Scientist: The target is an SCP2 domain-containing protein from Actinomycetes: MTVGPLFPPERLAALRSGDLADVRAALAGLPRAELAAWLATSEGEAVLRTVFERMPERYTGGPMDGQQTARWVVEREPAETLAYDLVLTEDNCEVRRTGTSGEPTVTLTLDAVSFVEMASAAAQGMDLLLQGRLQIQGDVHLAVRMESLFGLAAPGEPG

The starting design is a 64-residue minibinder: QRMTIKEKLREILRENFRNPDDVDKEDIKEVIRRLPKDFGDPYVKYLEVLVDKYGFKAFLEALQ

Predicted complex (target, then binder):
Amino acid sequence: MTVGPLFPPERLAALRSGDLADVRAALAGLPRAELAAWLATSEGEAVLRTVFERMPERYTGGPMDGQQTARWVVEREPAETLAYDLVLTEDNCEVRRTGTSGEPTVTLTLDAVSFVEMASAAAQGMDLLLQGRLQIQGDVHLAVRMESLFGLAAPGEPG
Amino acid sequence: QRMTIKEKLREILRENFRNPDDVDKEDIKEVIRRLPKDFGDPYVKYLEVLVDKYGFKAFLEALQ
Repeated sequence: MTVGPLFPPERLAALRSGDLADVRAALAGLPRAELAAWLATSEGEAVLRTVFERMPERYTGGPMDGQQTARWVVEREPAETLAYDLVLTEDNCEVRRTGTSGEPTVTLTLDAVSFVEMASAAAQGMDLLLQGRLQIQGDVHLAVRMESLFGLAAPGEPG
Repeated sequence: QRMTIKEKLREILRENFRNPDDVDKEDIKEVIRRLPKDFGDPYVKYLEVLVDKYGFKAFLEALQ
């Protein structure tokens, strides 16, 4: 019984839900290598797409100069990179495939495991940056706000 | 092959301070600015902003 696959139906259903809390709970206990391999499959891709598509539901907002675009680039070797633009205003977030919103204000690039670790509060963006797992290009001030804007539970508490 | 940003910052910090109790925020920003240009130039501004956001003590702990 306990030797079964790491992705029993209940865990898969939670991952497919796209609810960040359910996804975080479903990721608990998965070894990182197994998570990386799964996130490179079409099933893992669908979960990543769903997580992004539900980001507007988690957007808390905050002071912002007009409209800003945060481009997220999620690397999944050997699978194709997944990229989304989050289009942000003070009180609204829209999710679009990359390239439909013009030049981004900031681009954040990281592997899929690092992305889900941030979403599950298992890793902070600062730690990922220092380890070379997160790359930021563009407006760094917007980049450091991403965790607080989406309630991604930064342990240091946005301040 | 190449040191991470974390490892390089730890090296610079050790070379310039022997007692961590003597390190303040401006000291940490100076350590960040000493990153070799071909290694850390794209990240200097980002790291300084992170120090301001999370505080220098949290940054020092992240370098452990």

How does it sit?

Colleague: Binder residues are numbered up to 64, and every target residue we discuss is above 100. The binder's third helix lays Y43, Y46, L47, V49 and L50 across a largely hydrophobic patch formed by M126, L129, I136, V140, H141 and V144. Further along, K53 hydrogen-bonds to the V144 backbone and Y54 to E147. From the first and fourth helices, I5, K6, F59 and L63 gather around the target's L130. All structures and binding effects here come from computation, with no experimental measurement behind them.

Scientist: What does Y43→F + Y54→R + F59→I do?

Colleague: It is predicted to impair binding, and no reliable pose emerges. In the start, Y43 rests on L129, Y54 on M126, and F59 on M126 and L130. Losing two aromatic rings near M126 may matter, but the three changes can't be separated.

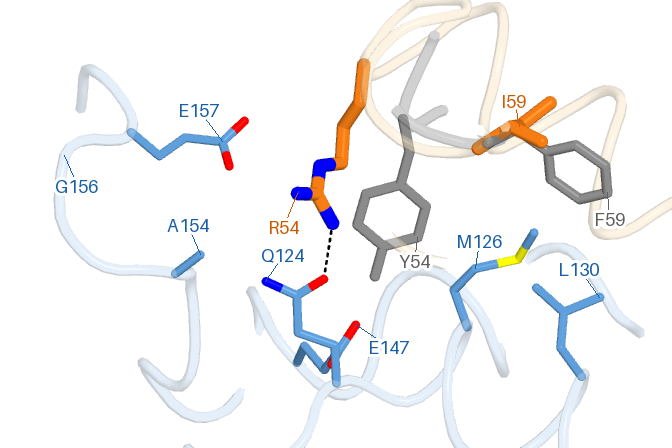
Y54→R and F59→I near M126, L130 and E147, with old side chains gray, new ones orange and target residues blue. Throughout, dashed lines are the polar contacts of just the one model drawn; some don't hold up in repeat predictions, and the text doesn't count them.

Scientist: And L9→D + Y46→P + A58→P?

Colleague: Predicted affinity decreases, again with the pose uncertain. Y46 had covered I136 and V140, while L9 and A58 only grazed the target. Proline lacks the backbone NH that a helix needs, so two of them could disturb the binder's fold.

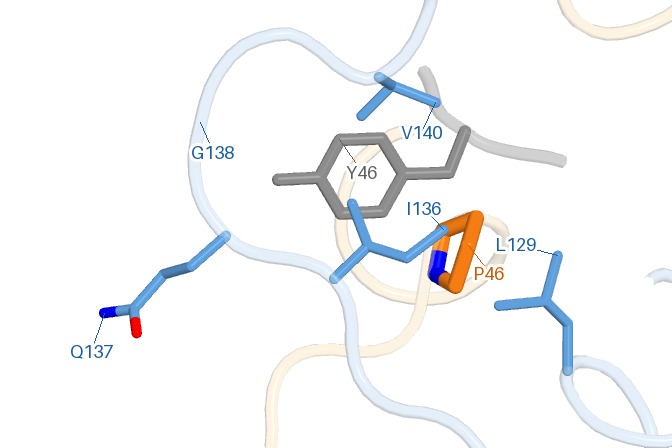
Y46→P beside L129, I136 and V140.

Scientist: What about I5→L + L9→I + L47→R?

Colleague: This is predicted to impair binding, with no trustworthy placement. The first two changes are conservative swaps near L130. The third puts a charge where leucine lay against L129, making it the likeliest culprit, though this variant doesn't isolate it.

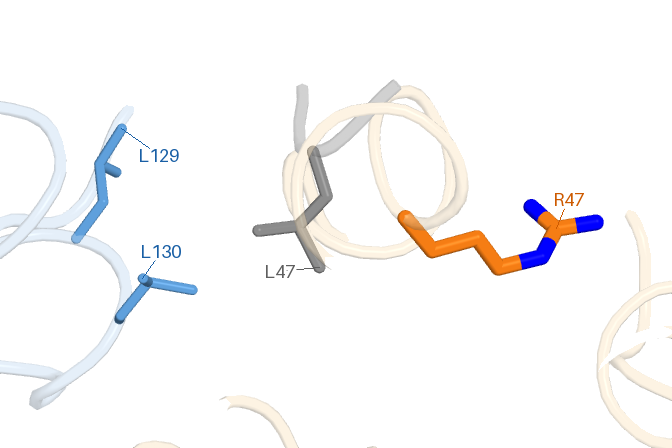
L47→R next to L129 and L130.

Scientist: What happens with K53→R?

Colleague: Predicted affinity increases sharply, and this becomes the current lead. K53 touched V144 and bonded to its backbone, whereas R53 lies against R145, despite their shared positive charge. Elsewhere, L47 gains L130 and Y54 gains V144, while F59 loses L130. Arginines can stack their flat ends, but these contacts don't readily explain so large a gain.

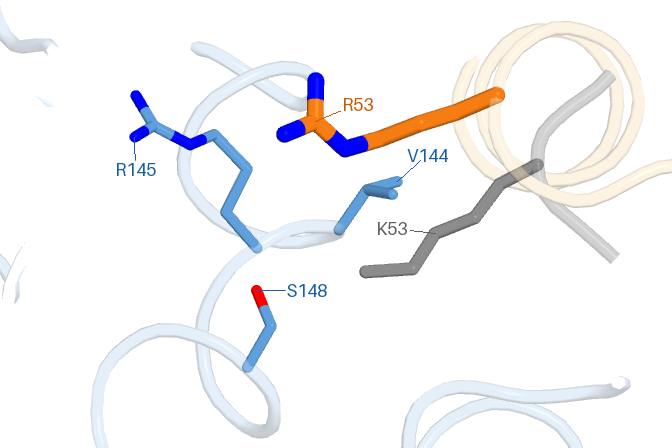
K53→R with V144, R145 and S148.

Scientist: On that lead, I5→F + K45→D + L50→Y?

Colleague: The variant is predicted to impair binding severely. F5 still meets L130, and Y50 keeps leucine's partners M126, V144 and P155, but D45 almost loses V140. Binder K6 trades its backbone hydrogen bond with L130 for a salt bridge to D127, and Y46 comes off V140. The added bulk may unsettle the fit, though no single change can be blamed.

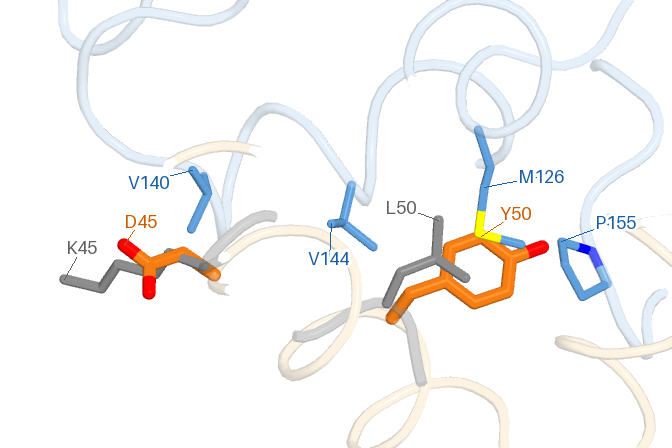
L50→Y and K45→D near M126, V140, V144 and P155.

Scientist: How does E11→Q + Y43→K fare?

Colleague: It is predicted to improve binding, so both changes carry forward. Position 11 has no lasting target contact either way. Y43 lay against L129 and Q135; K43 keeps L129 and hydrogen-bonds to Q135, while Y46 gains a bond to the M126 backbone. Lysine plausibly suits this spot by pairing a greasy stem with a polar tip, although E11→Q could contribute.

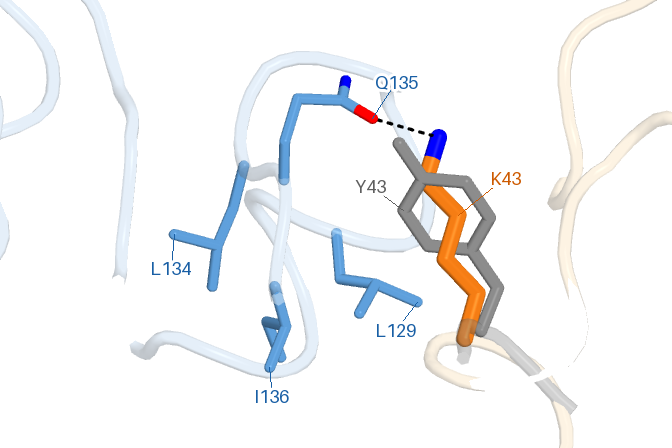
Y43→K beside L129 and Q135.

Scientist: What comes of Y46→A + L50→Y + A62→I?

Colleague: Predicted affinity increases, and this is now the current lead. A46 retains only V140 from tyrosine's broad footprint, and Y50 sits on M126 and V144 as leucine did. I62 extends alanine's contact with M126 to Q124, D127 and L130. Binder I5 gains a backbone bond with L130, K6 a salt bridge to D127, and L47 contact with M126, while L63 leaves L130. Since L50→Y also appeared in a variant that fared badly, context seems important: shrinking residue 46, one helical turn away, may make room for the ring.

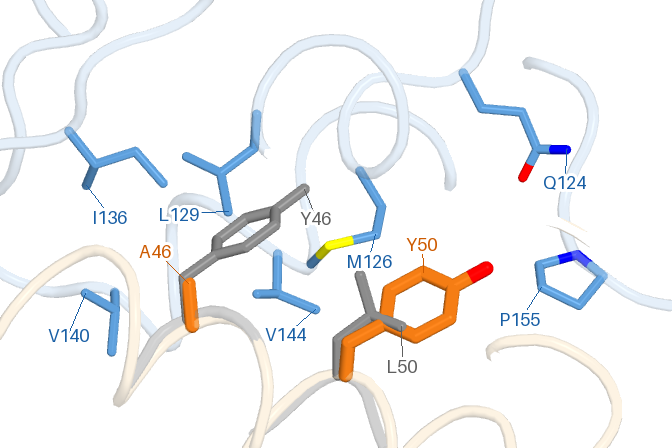
Y46→A and L50→Y among M126, L129, V140 and V144.

Scientist: And K6→I + K43→R + Y54→L?

Colleague: Predicted affinity decreases steeply. I6 still touches L130 but loses the backbone bond there and the D127 salt bridge. R43 keeps L129 without bonding to Q135. L54 gives up tyrosine's packing and backbone hydrogen bond at V144, touching E157 instead. Y50 picks up contacts, including a bond to E147, but these apparently can't offset the lost polar links.

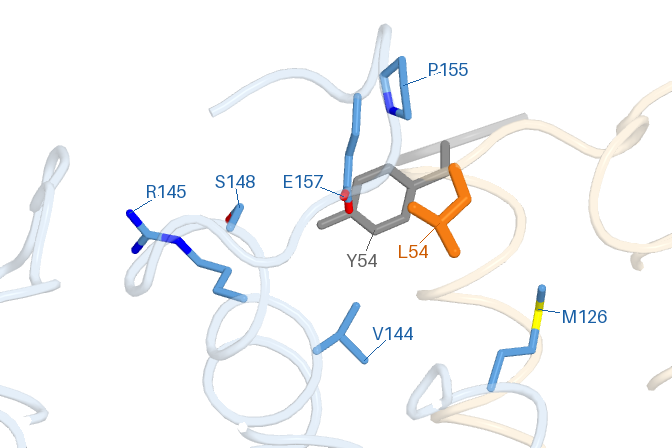
Y54→L with V144, S148 and E157.

Scientist: What about V49→A alone?

Colleague: Predicted affinity is essentially unchanged, so the lead keeps valine. Alanine still reaches H141 and V144, and Y50 adds P155. Valine's extra bulk seems dispensable here.

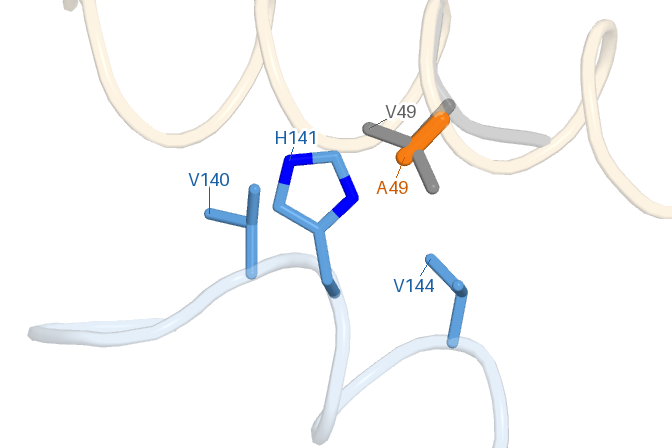
V49→A facing V140, H141 and V144.

Scientist: What does N19→S + D41→E + A58→T do?

Colleague: It is predicted to improve binding, and all three join the current lead. Positions 19 and 41 make no persistent target contact before or after. T58 rests on P155, as alanine did, and L63 returns to L130. Threonine may fit the target's loop more snugly, but the contacts leave the gain largely unexplained.

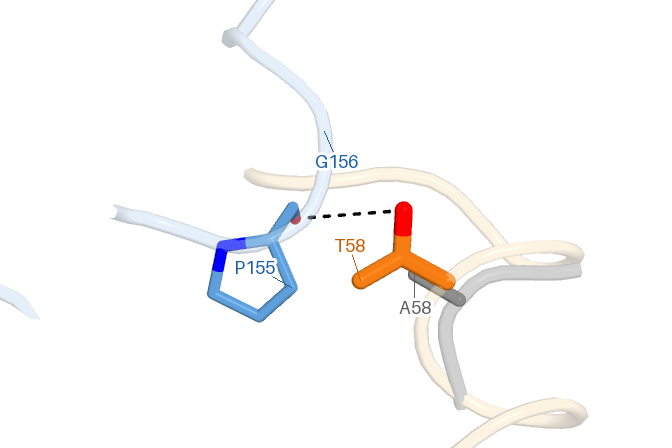
A58→T beside P155 and G156.

Scientist: And L47→R by itself?

Colleague: That is predicted to impair binding severely, leaving no dependable pose. In the lead, L47 nestles against M126 and L130. Burying a charge between those hydrophobic side chains is probably costly, which also fits the earlier variant containing this change.

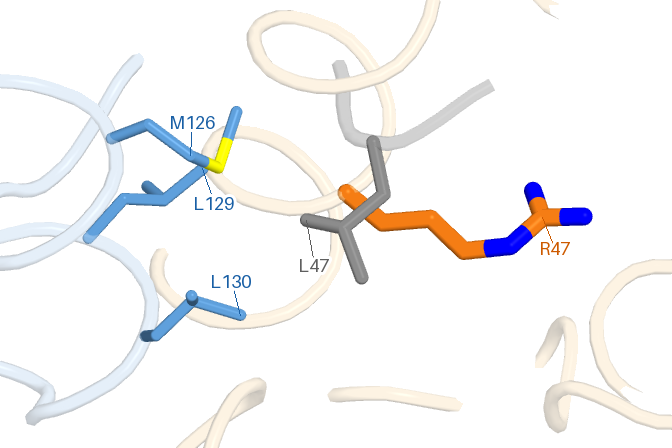
L47→R near M126, L129 and L130, with the variant laid onto the earlier design's pose.

Scientist: How about R53→Y?

Colleague: Predicted affinity decreases. Where arginine touched R145, tyrosine also reaches V144, S148 and P155, hydrogen-bonds to S148 and makes a backbone bond with G156. However, K43 loses its Q135 bond, K45 leaves V140 and L47 leaves M126. A richer local fit may come at the expense of the rest of the helix.

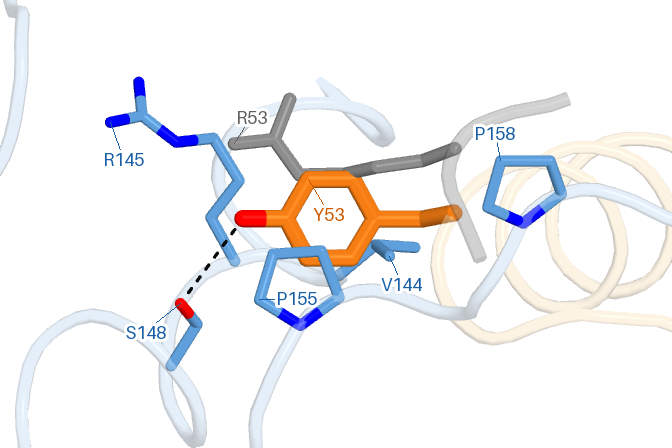
R53→Y among V144, R145, S148 and P155.

Scientist: What happens with I5→M?

Colleague: It is predicted to leave binding about the same, and isoleucine stays. Methionine preserves the packing and backbone bond at L130 and also reaches L129, while T58 adds G156. Either hydrophobic side chain appears adequate.

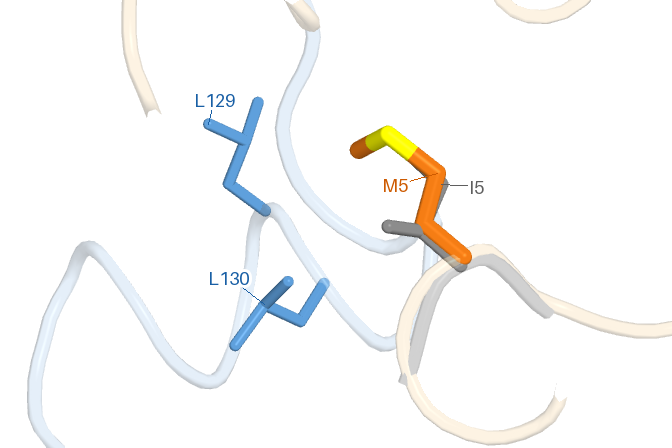
I5→M next to L129 and L130.

Scientist: And K6→A + K43→M?

Colleague: Predicted affinity decreases greatly. The pose shifts, and although A6 still touches L130, it loses the D127 salt bridge and the backbone bond. M43 lies on L129 and V140 without the bond to Q135. I5 loses its backbone bond too, and V49 leaves H141. The lysines may help hold the binder in register, though their separate shares are unknown.

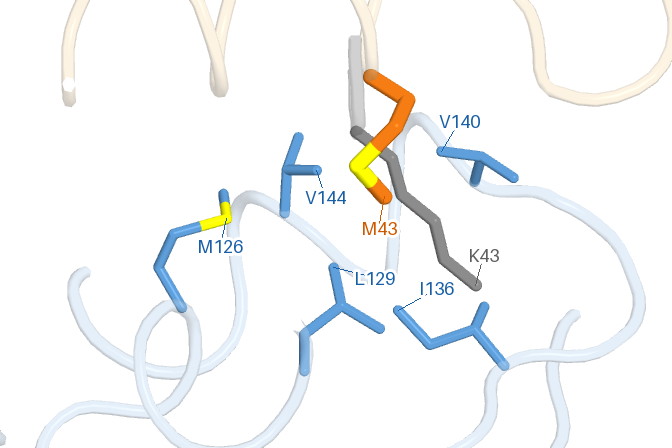
K43→M near L129, I136 and V140, with the old binder laid onto the new pose.

Scientist: What about T4→M + K43→T?

Colleague: The pair is predicted to impair binding. M4 touches Q131 just as threonine did. T43 keeps L129 but makes no bond to Q135, perhaps because it is too short. Arginine and methionine lacked that bond as well, which suggests it is useful, although each came with other changes.

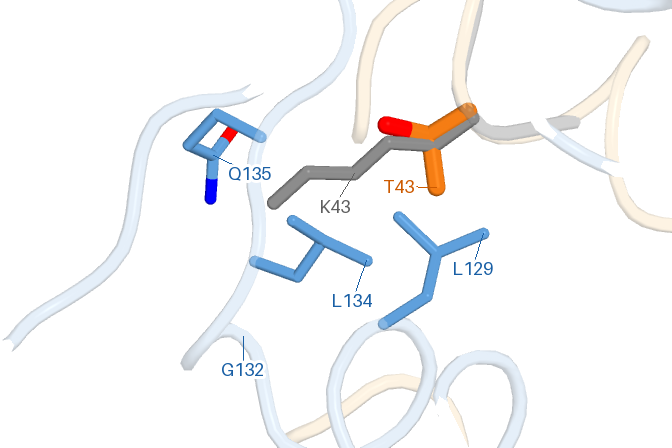
K43→T beside L129 and Q135.

Scientist: How does K45→A + R53→Y + F59→W fare?

Colleague: There is a large decrease in predicted affinity. A45 scarcely reaches V140, and W59 keeps M126 but loses L130. Y53 makes the same contacts as it did alone, and L47 again leaves M126. T4 also loses Q131, and I5 its backbone bond. The drop exceeds that for R53→Y alone, so one or both of the other changes probably add to the damage.

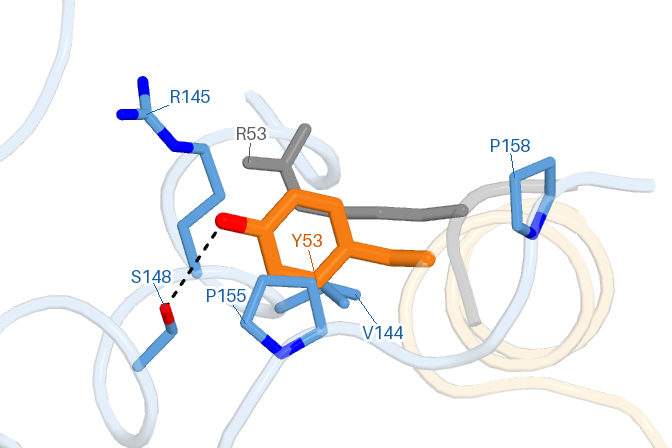
R53→Y with V144, R145, S148 and P155.

Scientist: And P42→K + L47→N + I62→Y?

Colleague: This is predicted to impair binding heavily, and its placement is unreliable. P42 only brushed I136 and V140, but L47 sat on M126 and L130, and I62 on Q124, M126 and D127. Polar asparagine at 47 may be unwelcome much as arginine was, though the other changes could also contribute.

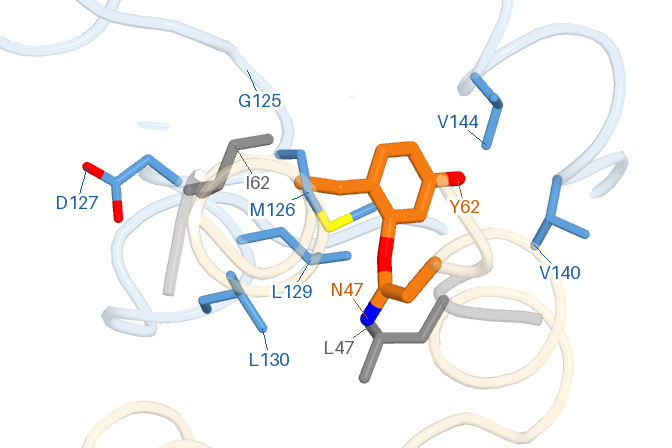
I62→Y and L47→N around M126, D127 and L130, with the variant laid onto the earlier design's pose.

Scientist: Which design comes out best overall?

Colleague: The one carrying E11→Q + N19→S + D41→E + Y43→K + Y46→A + L50→Y + K53→R + A58→T + A62→I. Its predicted affinity is far higher than the start's, and its interface is modelled with confidence.

Its sequence is: QRMTIKEKLRQILRENFRSPDDVDKEDIKEVIRRLPKDFGEPKVKALEVYVDRYGFKTFLEILQ

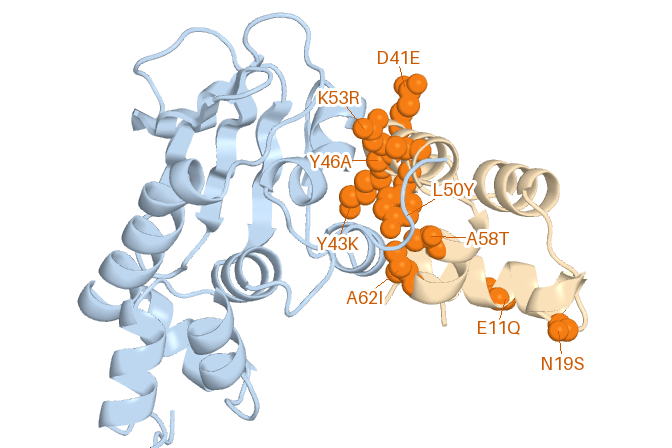
The whole final complex, with the target pale blue, the binder pale orange and side chains that differ from the start as orange spheres.

Scientist: So what does this target want from a binder?

Colleague: The predictions favor hydrophobic cover for its M126 and L130, supplied by binder I5, L47, Y50, F59, I62 and L63. Leucine at 47 has the clearest support. Tyrosine at 50 is favored in company with a small residue at 46 and isoleucine at 62, while 5 accepts methionine and 49 accepts alanine.

Around that core, they favor lysine at 6 for D127, lysine at 43 for L129 and Q135, and tyrosine at 54 for V144 and S148, although those preferences rest on combined changes. Single changes support arginine at 53 over lysine or tyrosine, even beside the target's R145.

They argue against charged or polar side chains at 47, prolines within the contacting helices, and giving up the lysines' polar links. They also caution against adding contacts at one position while loosening the binder's hold elsewhere.